# Design review of a nanobody against an Asgard PqqD family protein

The starting design is a 118-residue nanobody (VHH) that sits against a largely helical surface of its target, a PqqD family protein from the Asgard group.

Target sequence: MDLDVRPIHSGQRVGLELSRRQIVLKNEEGDTKEVAPLVYVVWRKCNSENTVNDLIEYCVDRTRKSKEFISGIVFDILKDLKNTGFLEY

Starting design: QVKLEESGGGLVQAGGSLRLSCAASGSTSKLSSVGWFRQAPGKEREFVADIDSKRGNTYYADSVKGRFTIYRDNYKNTVYLQMNSLKPEDTAVYYCNAFDVYNLIHYWGQGTQVTVSS

Structure prediction before any mutation:
Amino acid sequence: MDLDVRPIHSGQRVGLELSRRQIVLKNEEGDTKEVAPLVYVVWRKCNSENTVNDLIEYCVDRTRKSKEFISGIVFDILKDLKNTGFLEY
Amino acid sequence: QVKLEESGGGLVQAGGSLRLSCAASGSTSKLSSVGWFRQAPGKEREFVADIDSKRGNTYYADSVKGRFTIYRDNYKNTVYLQMNSLKPEDTAVYYCNAFDVYNLIHYWGQGTQVTVSS
Repeated sequence: MDLDVRPIHSGQRVGLELSRRQIVLKNEEGDTKEVAPLVYVVWRKCNSENTVNDLIEYCVDRTRKSKEFISGIVFDILKDLKNTGFLEY
Repeated sequence: QVKLEESGGGLVQAGGSLRLSCAASGSTSKLSSVGWFRQAPGKEREFVADIDSKRGNTYYADSVKGRFTIYRDNYKNTVYLQMNSLKPEDTAVYYCNAFDVYNLIHYWGQGTQVTVSS
């Protein structure tokens, strides 16, 4: 994945599922998706101004885990959000 | 829901070796990684080593690369940290950490003291 790409999210937050700690997103096709807290944070920060590297560094700071581990997690999140219609890059 | 039990700490001379163990129990299926942090007196807790659950990839802090090896025994649901060529600056309380990355949940063991004398 190119670290200099600036992803942009699509859809909007439409609710919370507090018992499972999930955020509910809805895309332009009307699909809904429950996402975990880290997925929501990444999605929200995909605002065309943050590079993939910026997203990784933010997540490293939040989790205190290695950049290499977090890079893999962020890549998986970005792929899933794109494949389900919540992100472009 | 996740319980971590550490063992293997102690006193060792510089140049020596120790093996730490972390046995995990409870709801472990959501864990993204298990690893080790350490905290020396007067310092902040720092990352040491990690092994991810998906592919078994390992990650190390620069200060321990080549000296420490993390590995997993899936039959025992236990993660080990083999610490070789120990130095006085490795003296710290070592904490097992299990992490659910998607929910941003860290689970911690009680800590085990490692003391390296010169």

Numbering is sequential along each chain and follows no antibody scheme. All structures and effects here are computed, and none has been confirmed by experiment.

Target K65, in a loop, forms a salt bridge with binder D50 and hydrogen bonds with binder S33 and N97, while binder F99 lies against it. Binder CDR1 and CDR2 meet target F69, and framework residues meet target R64 and S66. In CDR3, binder V101, Y102 and L104 cover a hydrophobic patch that includes target L38, V39, I73 and I77.

Each mutant is compared with the parent sequence, the best design at that point, and a replacement is carried forward only if it improves predicted binding.

## N97E

The sequence containing N97E is predicted to bind the target more loosely. The hydrogen bond to target K65 becomes a salt bridge, but binder F47 leaves target S66 and binder H106 loses its hydrogen bond to the target T63 backbone. With binder D50 already pairing with the lysine, another acid may add too little to offset those losses.

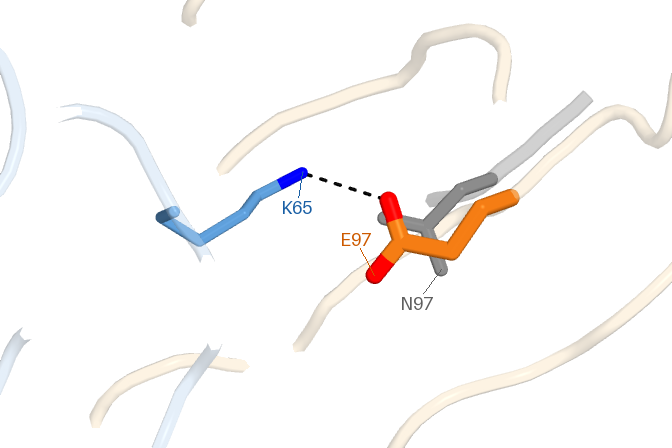
N97E beside target K65, with the old side chain in gray, the new one in orange and the target in blue. Throughout, dashed lines are the polar contacts of just the one model drawn; the text counts only contacts that most of the models share.

## F99L

After F99L, the predicted affinity for the target is higher. Leucine keeps the contacts with target T63 and K65, and binder D50 now packs against K65 as well as pairing with its charge. A smaller hydrophobic side chain may let the lysine settle more snugly. F99L enters the parent sequence.

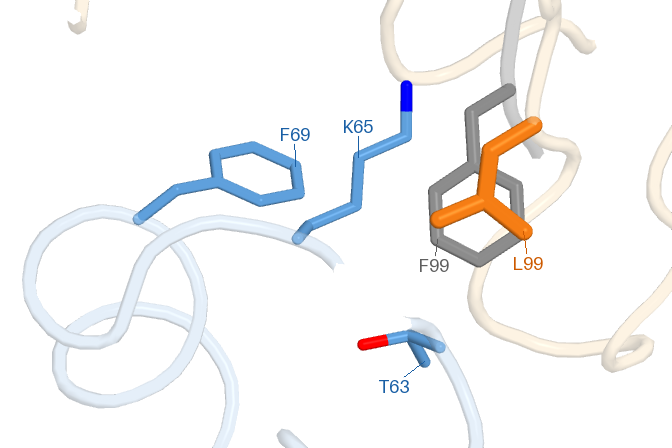
F99L with target T63, K65 and F69.

## Y102F

With Y102F, modelled binding deteriorates versus the parent sequence. Either ring rests on target V39, I73 and I77, and the main-chain hydrogen bond with target L38 persists. The contacts do not explain why the hydroxyl matters.

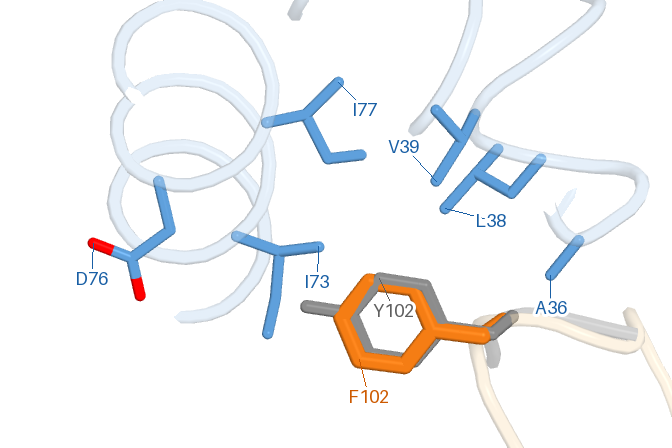
Y102F among target L38, V39, I73, D76 and I77.

## D50N

The D50N mutant is expected to hold the target less tightly. The neutral amide gives up the salt bridge and only grazes target K65 and F69. Binder S33 also loses its hydrogen bond to the lysine, and binder Y59 leaves target S66. Binder F37 and F47 gain contact with target K65, but such packing seems a poor substitute for a countercharge.

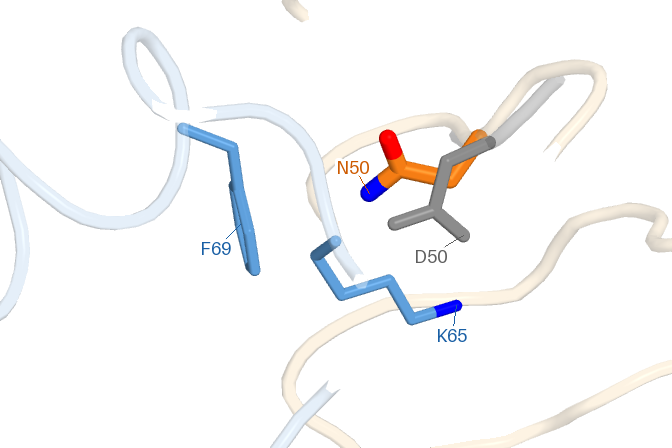
D50N with target K65 and F69.

## L104P

After L104P, the computed affinity is far lower. Leucine lies against target L38, whereas the proline mutant cannot be placed reliably on the target. Lost hydrophobic contact is a plausible cause, and proline may also distort the CDR3 backbone.

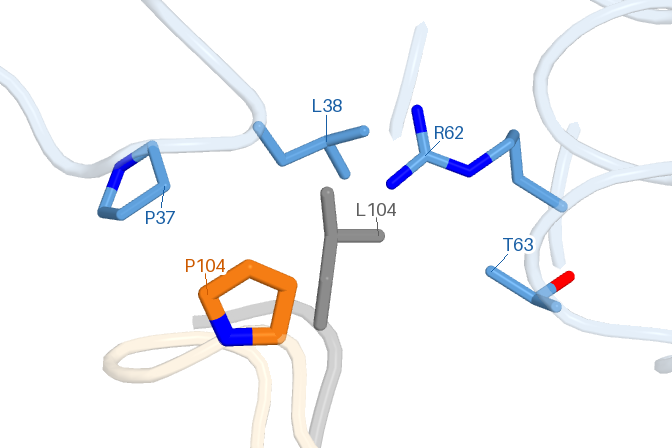
L104P overlaid on the parent's pose, with target P37, L38, R62 and T63.

## D100R

With D100R, predicted binding improves over the parent sequence. Neither side chain makes lasting contact with the target, although binder F37 gains packing against target K65. The effect is probably indirect, perhaps through loop shape or overall charge. D100R joins F99L in the parent sequence.

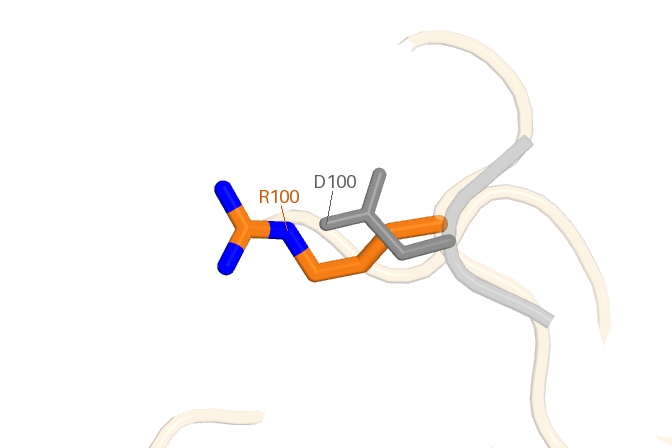
D100R, with no target residue near enough to be drawn.

## Y102F with R100 present

The sequence containing Y102F is again predicted to bind more loosely. Phenylalanine retains the main-chain bond with target L38 and the packing on target V39, I73 and I77, while binder F37 loses contact with target K65. That loss is absent from the earlier Y102F mutant, so the preference for tyrosine remains unexplained.

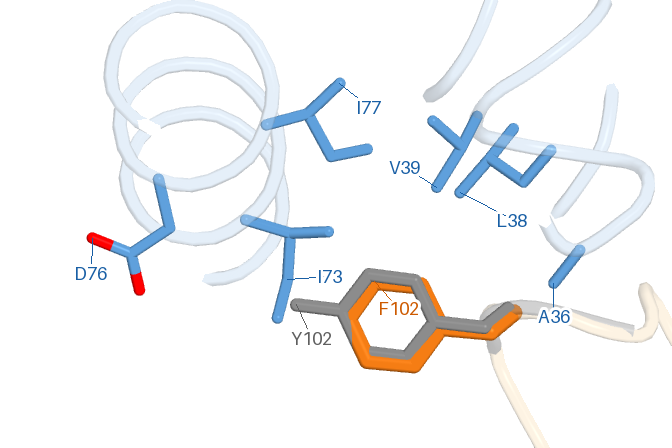
Y102F beside target A36, L38, V39, I73, D76 and I77.

## Y59H

After Y59H, the modelled affinity is much lower. Histidine keeps tyrosine's contacts with target E68 and F69 and also touches target S66, but binder F37 and D50 both stop packing against target K65. The larger ring may help hold the binder at an angle that encloses the lysine.

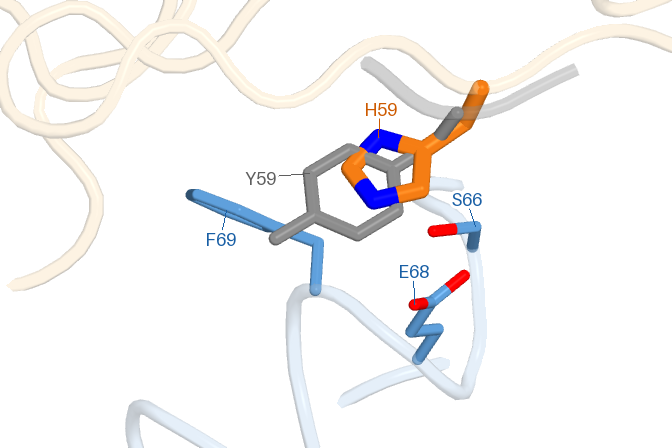
Y59H with target S66, E68 and F69.

## L99K

With L99K, predicted binding deteriorates sharply versus the parent sequence. Leucine sits against target T63 and K65, and the mutant has no dependable binding geometry. A positive charge beside the target's lysine is likely to be costly in a space that accepts phenylalanine and prefers leucine.

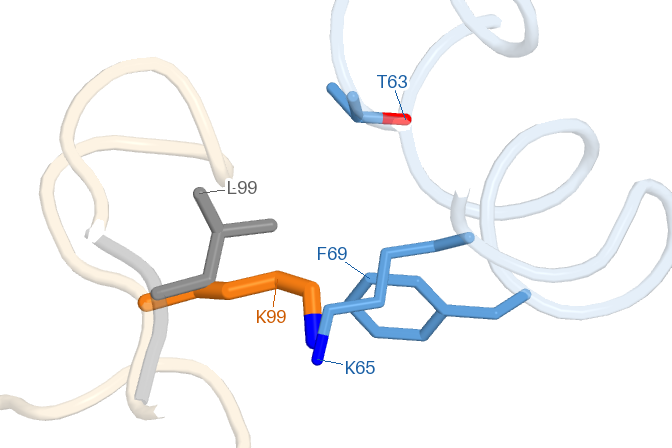
L99K overlaid on the parent's pose, with target T63, K65 and F69.

## V101I

The V101I mutant is computed to bind the target more loosely. Valine contacts target I73, and isoleucine reaches target L38 and T63 as well, but binder Y102 loses its own contact with target I73. The added methyl group appears to gain its contacts at a neighbour's expense.

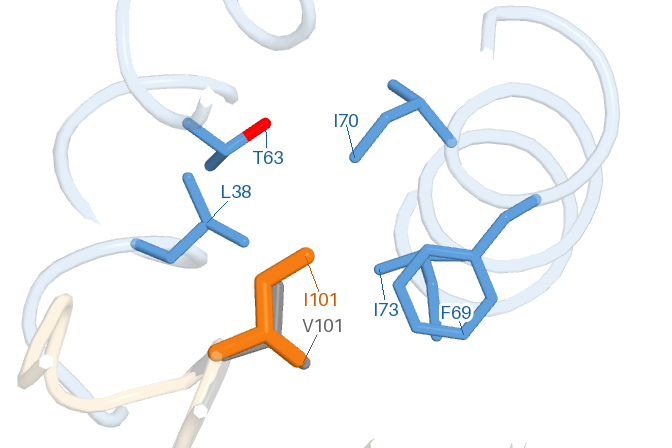
V101I among target L38, T63, F69, I70 and I73.

## D52N

After D52N, the expected affinity is lower. Both side chains lie against target F69, and the visible difference is elsewhere, where binder H106 stops packing against target T63. The local contacts offer no clear reason to prefer the acid.

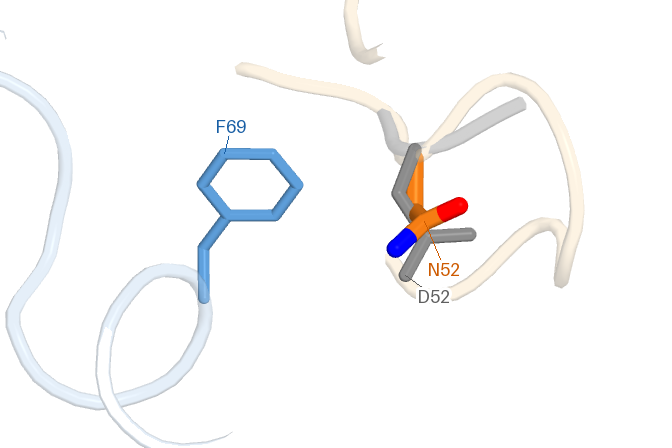
D52N beside target F69.

## S32Y

With S32Y, modelled binding falls far below that of the parent sequence. The CDR1 serine only brushes target F69, yet tyrosine leaves the complex without a reliable arrangement. There may be no room here for a ring.

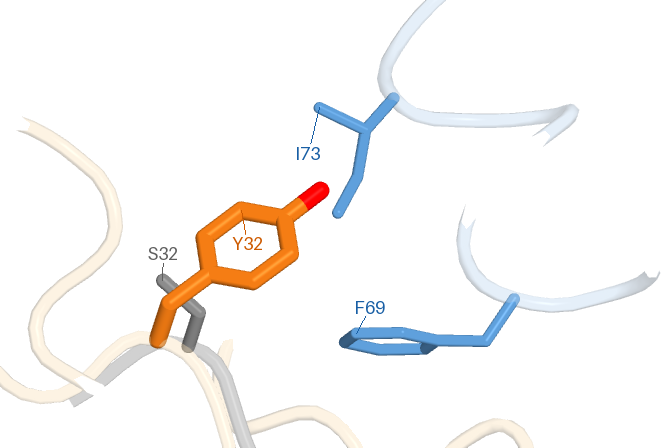
S32Y with target F69 and I73.

## S32I

The sequence containing S32I is predicted to bind far more loosely. Replacing the serine at the edge of target F69 again makes the binder's placement uncertain. An aliphatic side chain fares like an aromatic one, which points to added bulk or the loss of serine's own hydroxyl.

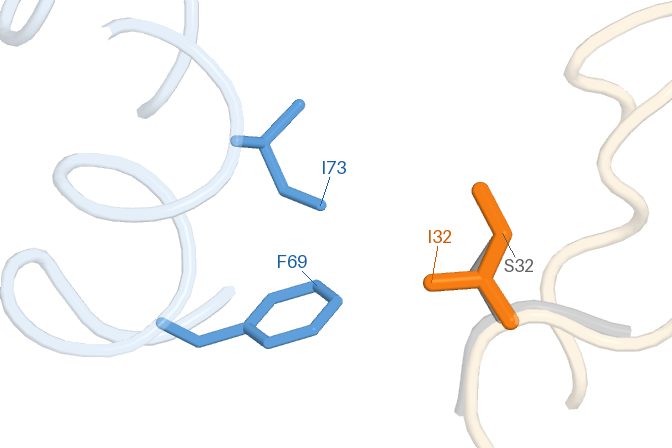
S32I overlaid on the parent's pose, with target F69 and I73.

## L104D

After L104D, the computed affinity is much lower. In the current parent, leucine contacts target L38 and R62, and aspartate yields no trustworthy pose despite the nearby arginine. Together with L104P, this suggests that the site depends on leucine's nonpolar reach.

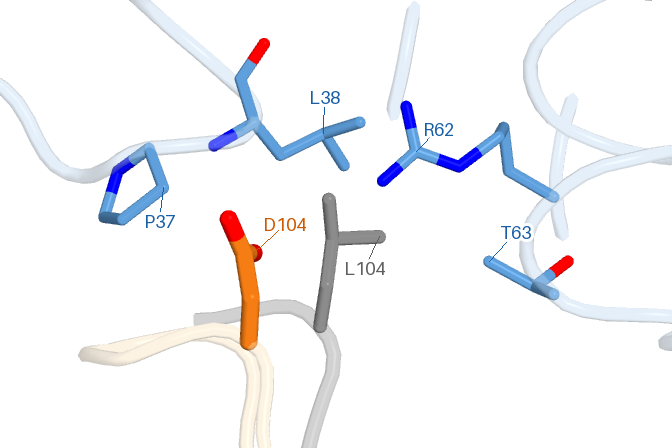
L104D overlaid on the parent's pose, with target P37, L38, R62 and T63.

## H106L

With H106L, predicted binding weakens relative to the parent sequence. Histidine rests against target T63 and hydrogen bonds to its backbone, while leucine merely skims target R62 and T63. This stretch of backbone seems to need a polar partner.

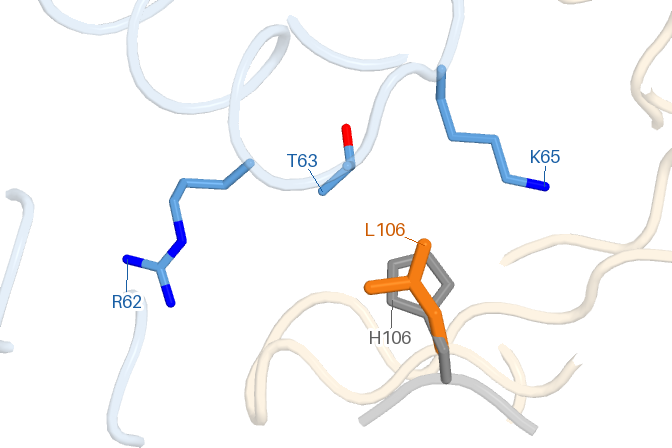
H106L with target R62, T63 and K65.

## I105W

The I105W mutant is expected to bind less tightly. Isoleucine has no persistent target contact, and tryptophan reaches target R21. The new contact does not account for the decline, though the large ring could strain CDR3.

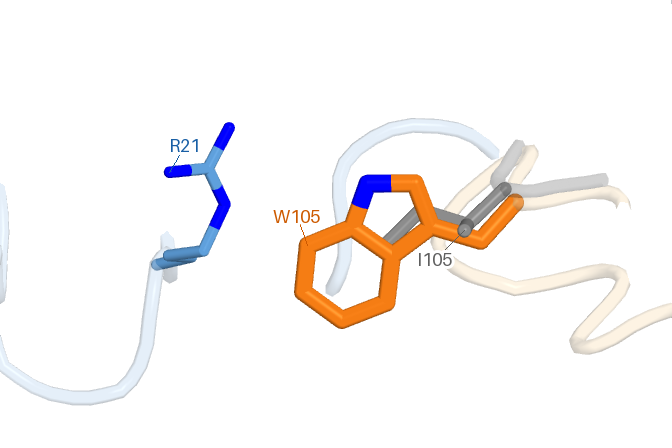
I105W beside target R21.

## S33K

After S33K, the modelled affinity is far lower. Serine hydrogen bonds to target K65 and lies against target F69, whereas the mutant finds no well-defined position on the target. A long, positive side chain probably crowds the site and repels the target's lysine.

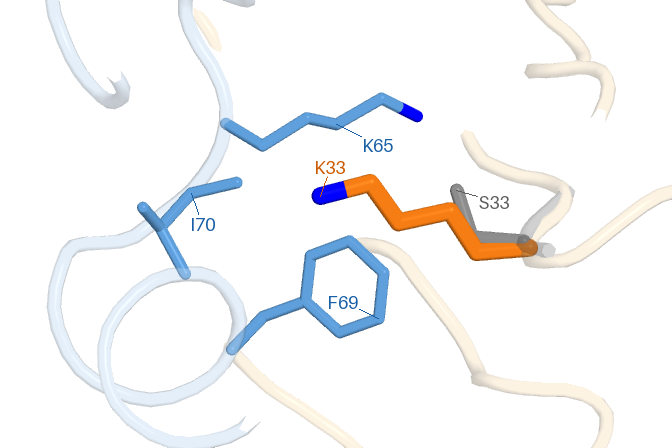
S33K overlaid on the parent's pose, with target K65, F69 and I70.

## S32M

With S32M, computed binding deteriorates greatly versus the parent sequence. Serine's glancing contact with target F69 gives way to an uncertain pose. Even a flexible side chain behaves like tyrosine and isoleucine, supporting the inference that this position needs to stay small or keep its serine hydroxyl.

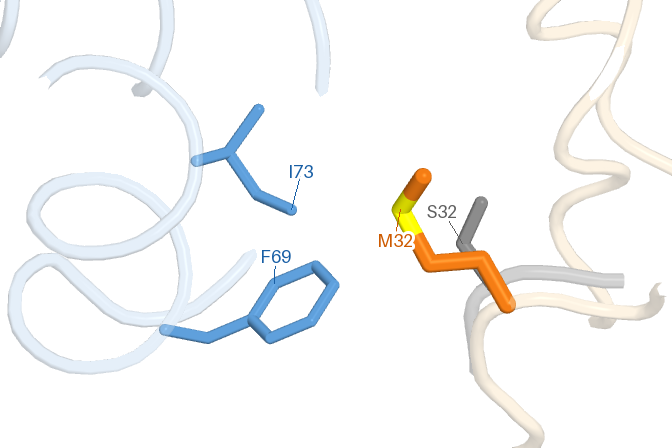
S32M overlaid on the parent's pose, with target F69 and I73.

## N103Y

The sequence containing N103Y is predicted to bind the target more tightly. In the parent, asparagine makes only faint contact with target Q22, A36 and P37. Tyrosine packs against target R21, A36 and P37, and hydrogen bonds to target Q22 and the backbone of target R20. A ring with a polar tip appears well matched to this mixed surface. N103Y is carried forward.

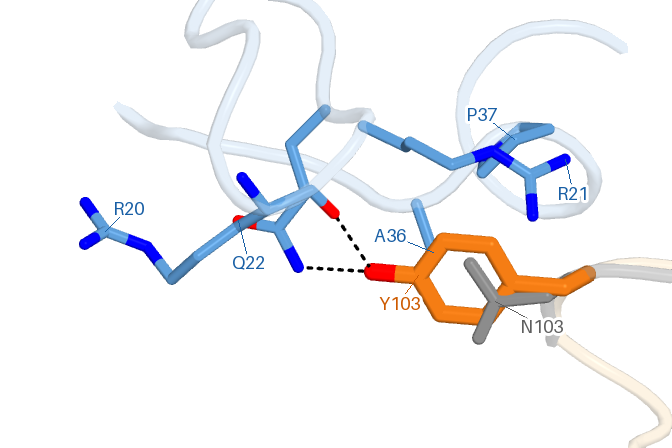
N103Y among target R20, R21, Q22, A36 and P37.

## The resulting design

The best design combines F99L, D100R and N103Y. Its predicted binding is far better than that of the starting design, and its interface is modelled with confidence.

Final sequence: QVKLEESGGGLVQAGGSLRLSCAASGSTSKLSSVGWFRQAPGKEREFVADIDSKRGNTYYADSVKGRFTIYRDNYKNTVYLQMNSLKPEDTAVYYCNALRVYYLIHYWGQGTQVTVSS

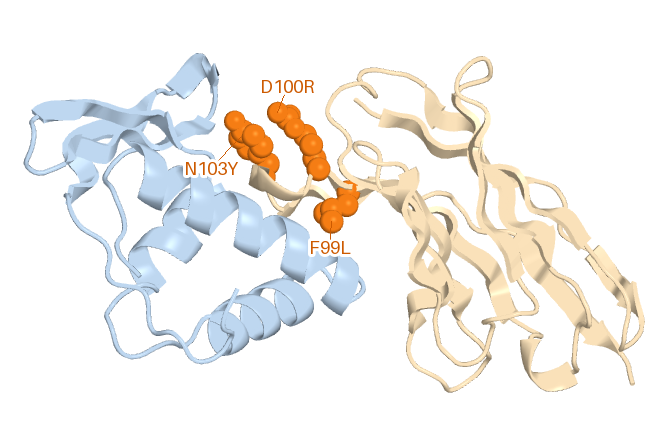
The whole final complex, with the target in pale blue, the binder in pale orange and the side chains changed by F99L, D100R and N103Y as orange spheres.

## What this target wants from a binder

The predictions favor a close enclosure of target K65, with an acid at binder position 50, neutral hydrogen-bonding side chains at 33 and 97, and leucine at 99. They disfavor lysine at binder position 33 or 99, an extra acid at 97 and loss of the charge at 50. Near target F69, they prefer binder Y59 and D52, and the small serine at binder position 32 over every larger residue tried.

Across the hydrophobic patch, the predictions favor binder V101, Y102 and L104. Even conservative replacements at the first two lower predicted affinity, and proline or aspartate at the third lowers it greatly. On either side, binder Y103 and H106 supply rings that can both pack and hydrogen bond to the target's backbone.

Away from direct contact, arginine is favored over aspartate at binder position 100, and isoleucine over tryptophan at 105. A side chain that touches more of the target does not always improve predicted binding, so each replacement is best judged along with its effect on its neighbours, especially those around target K65.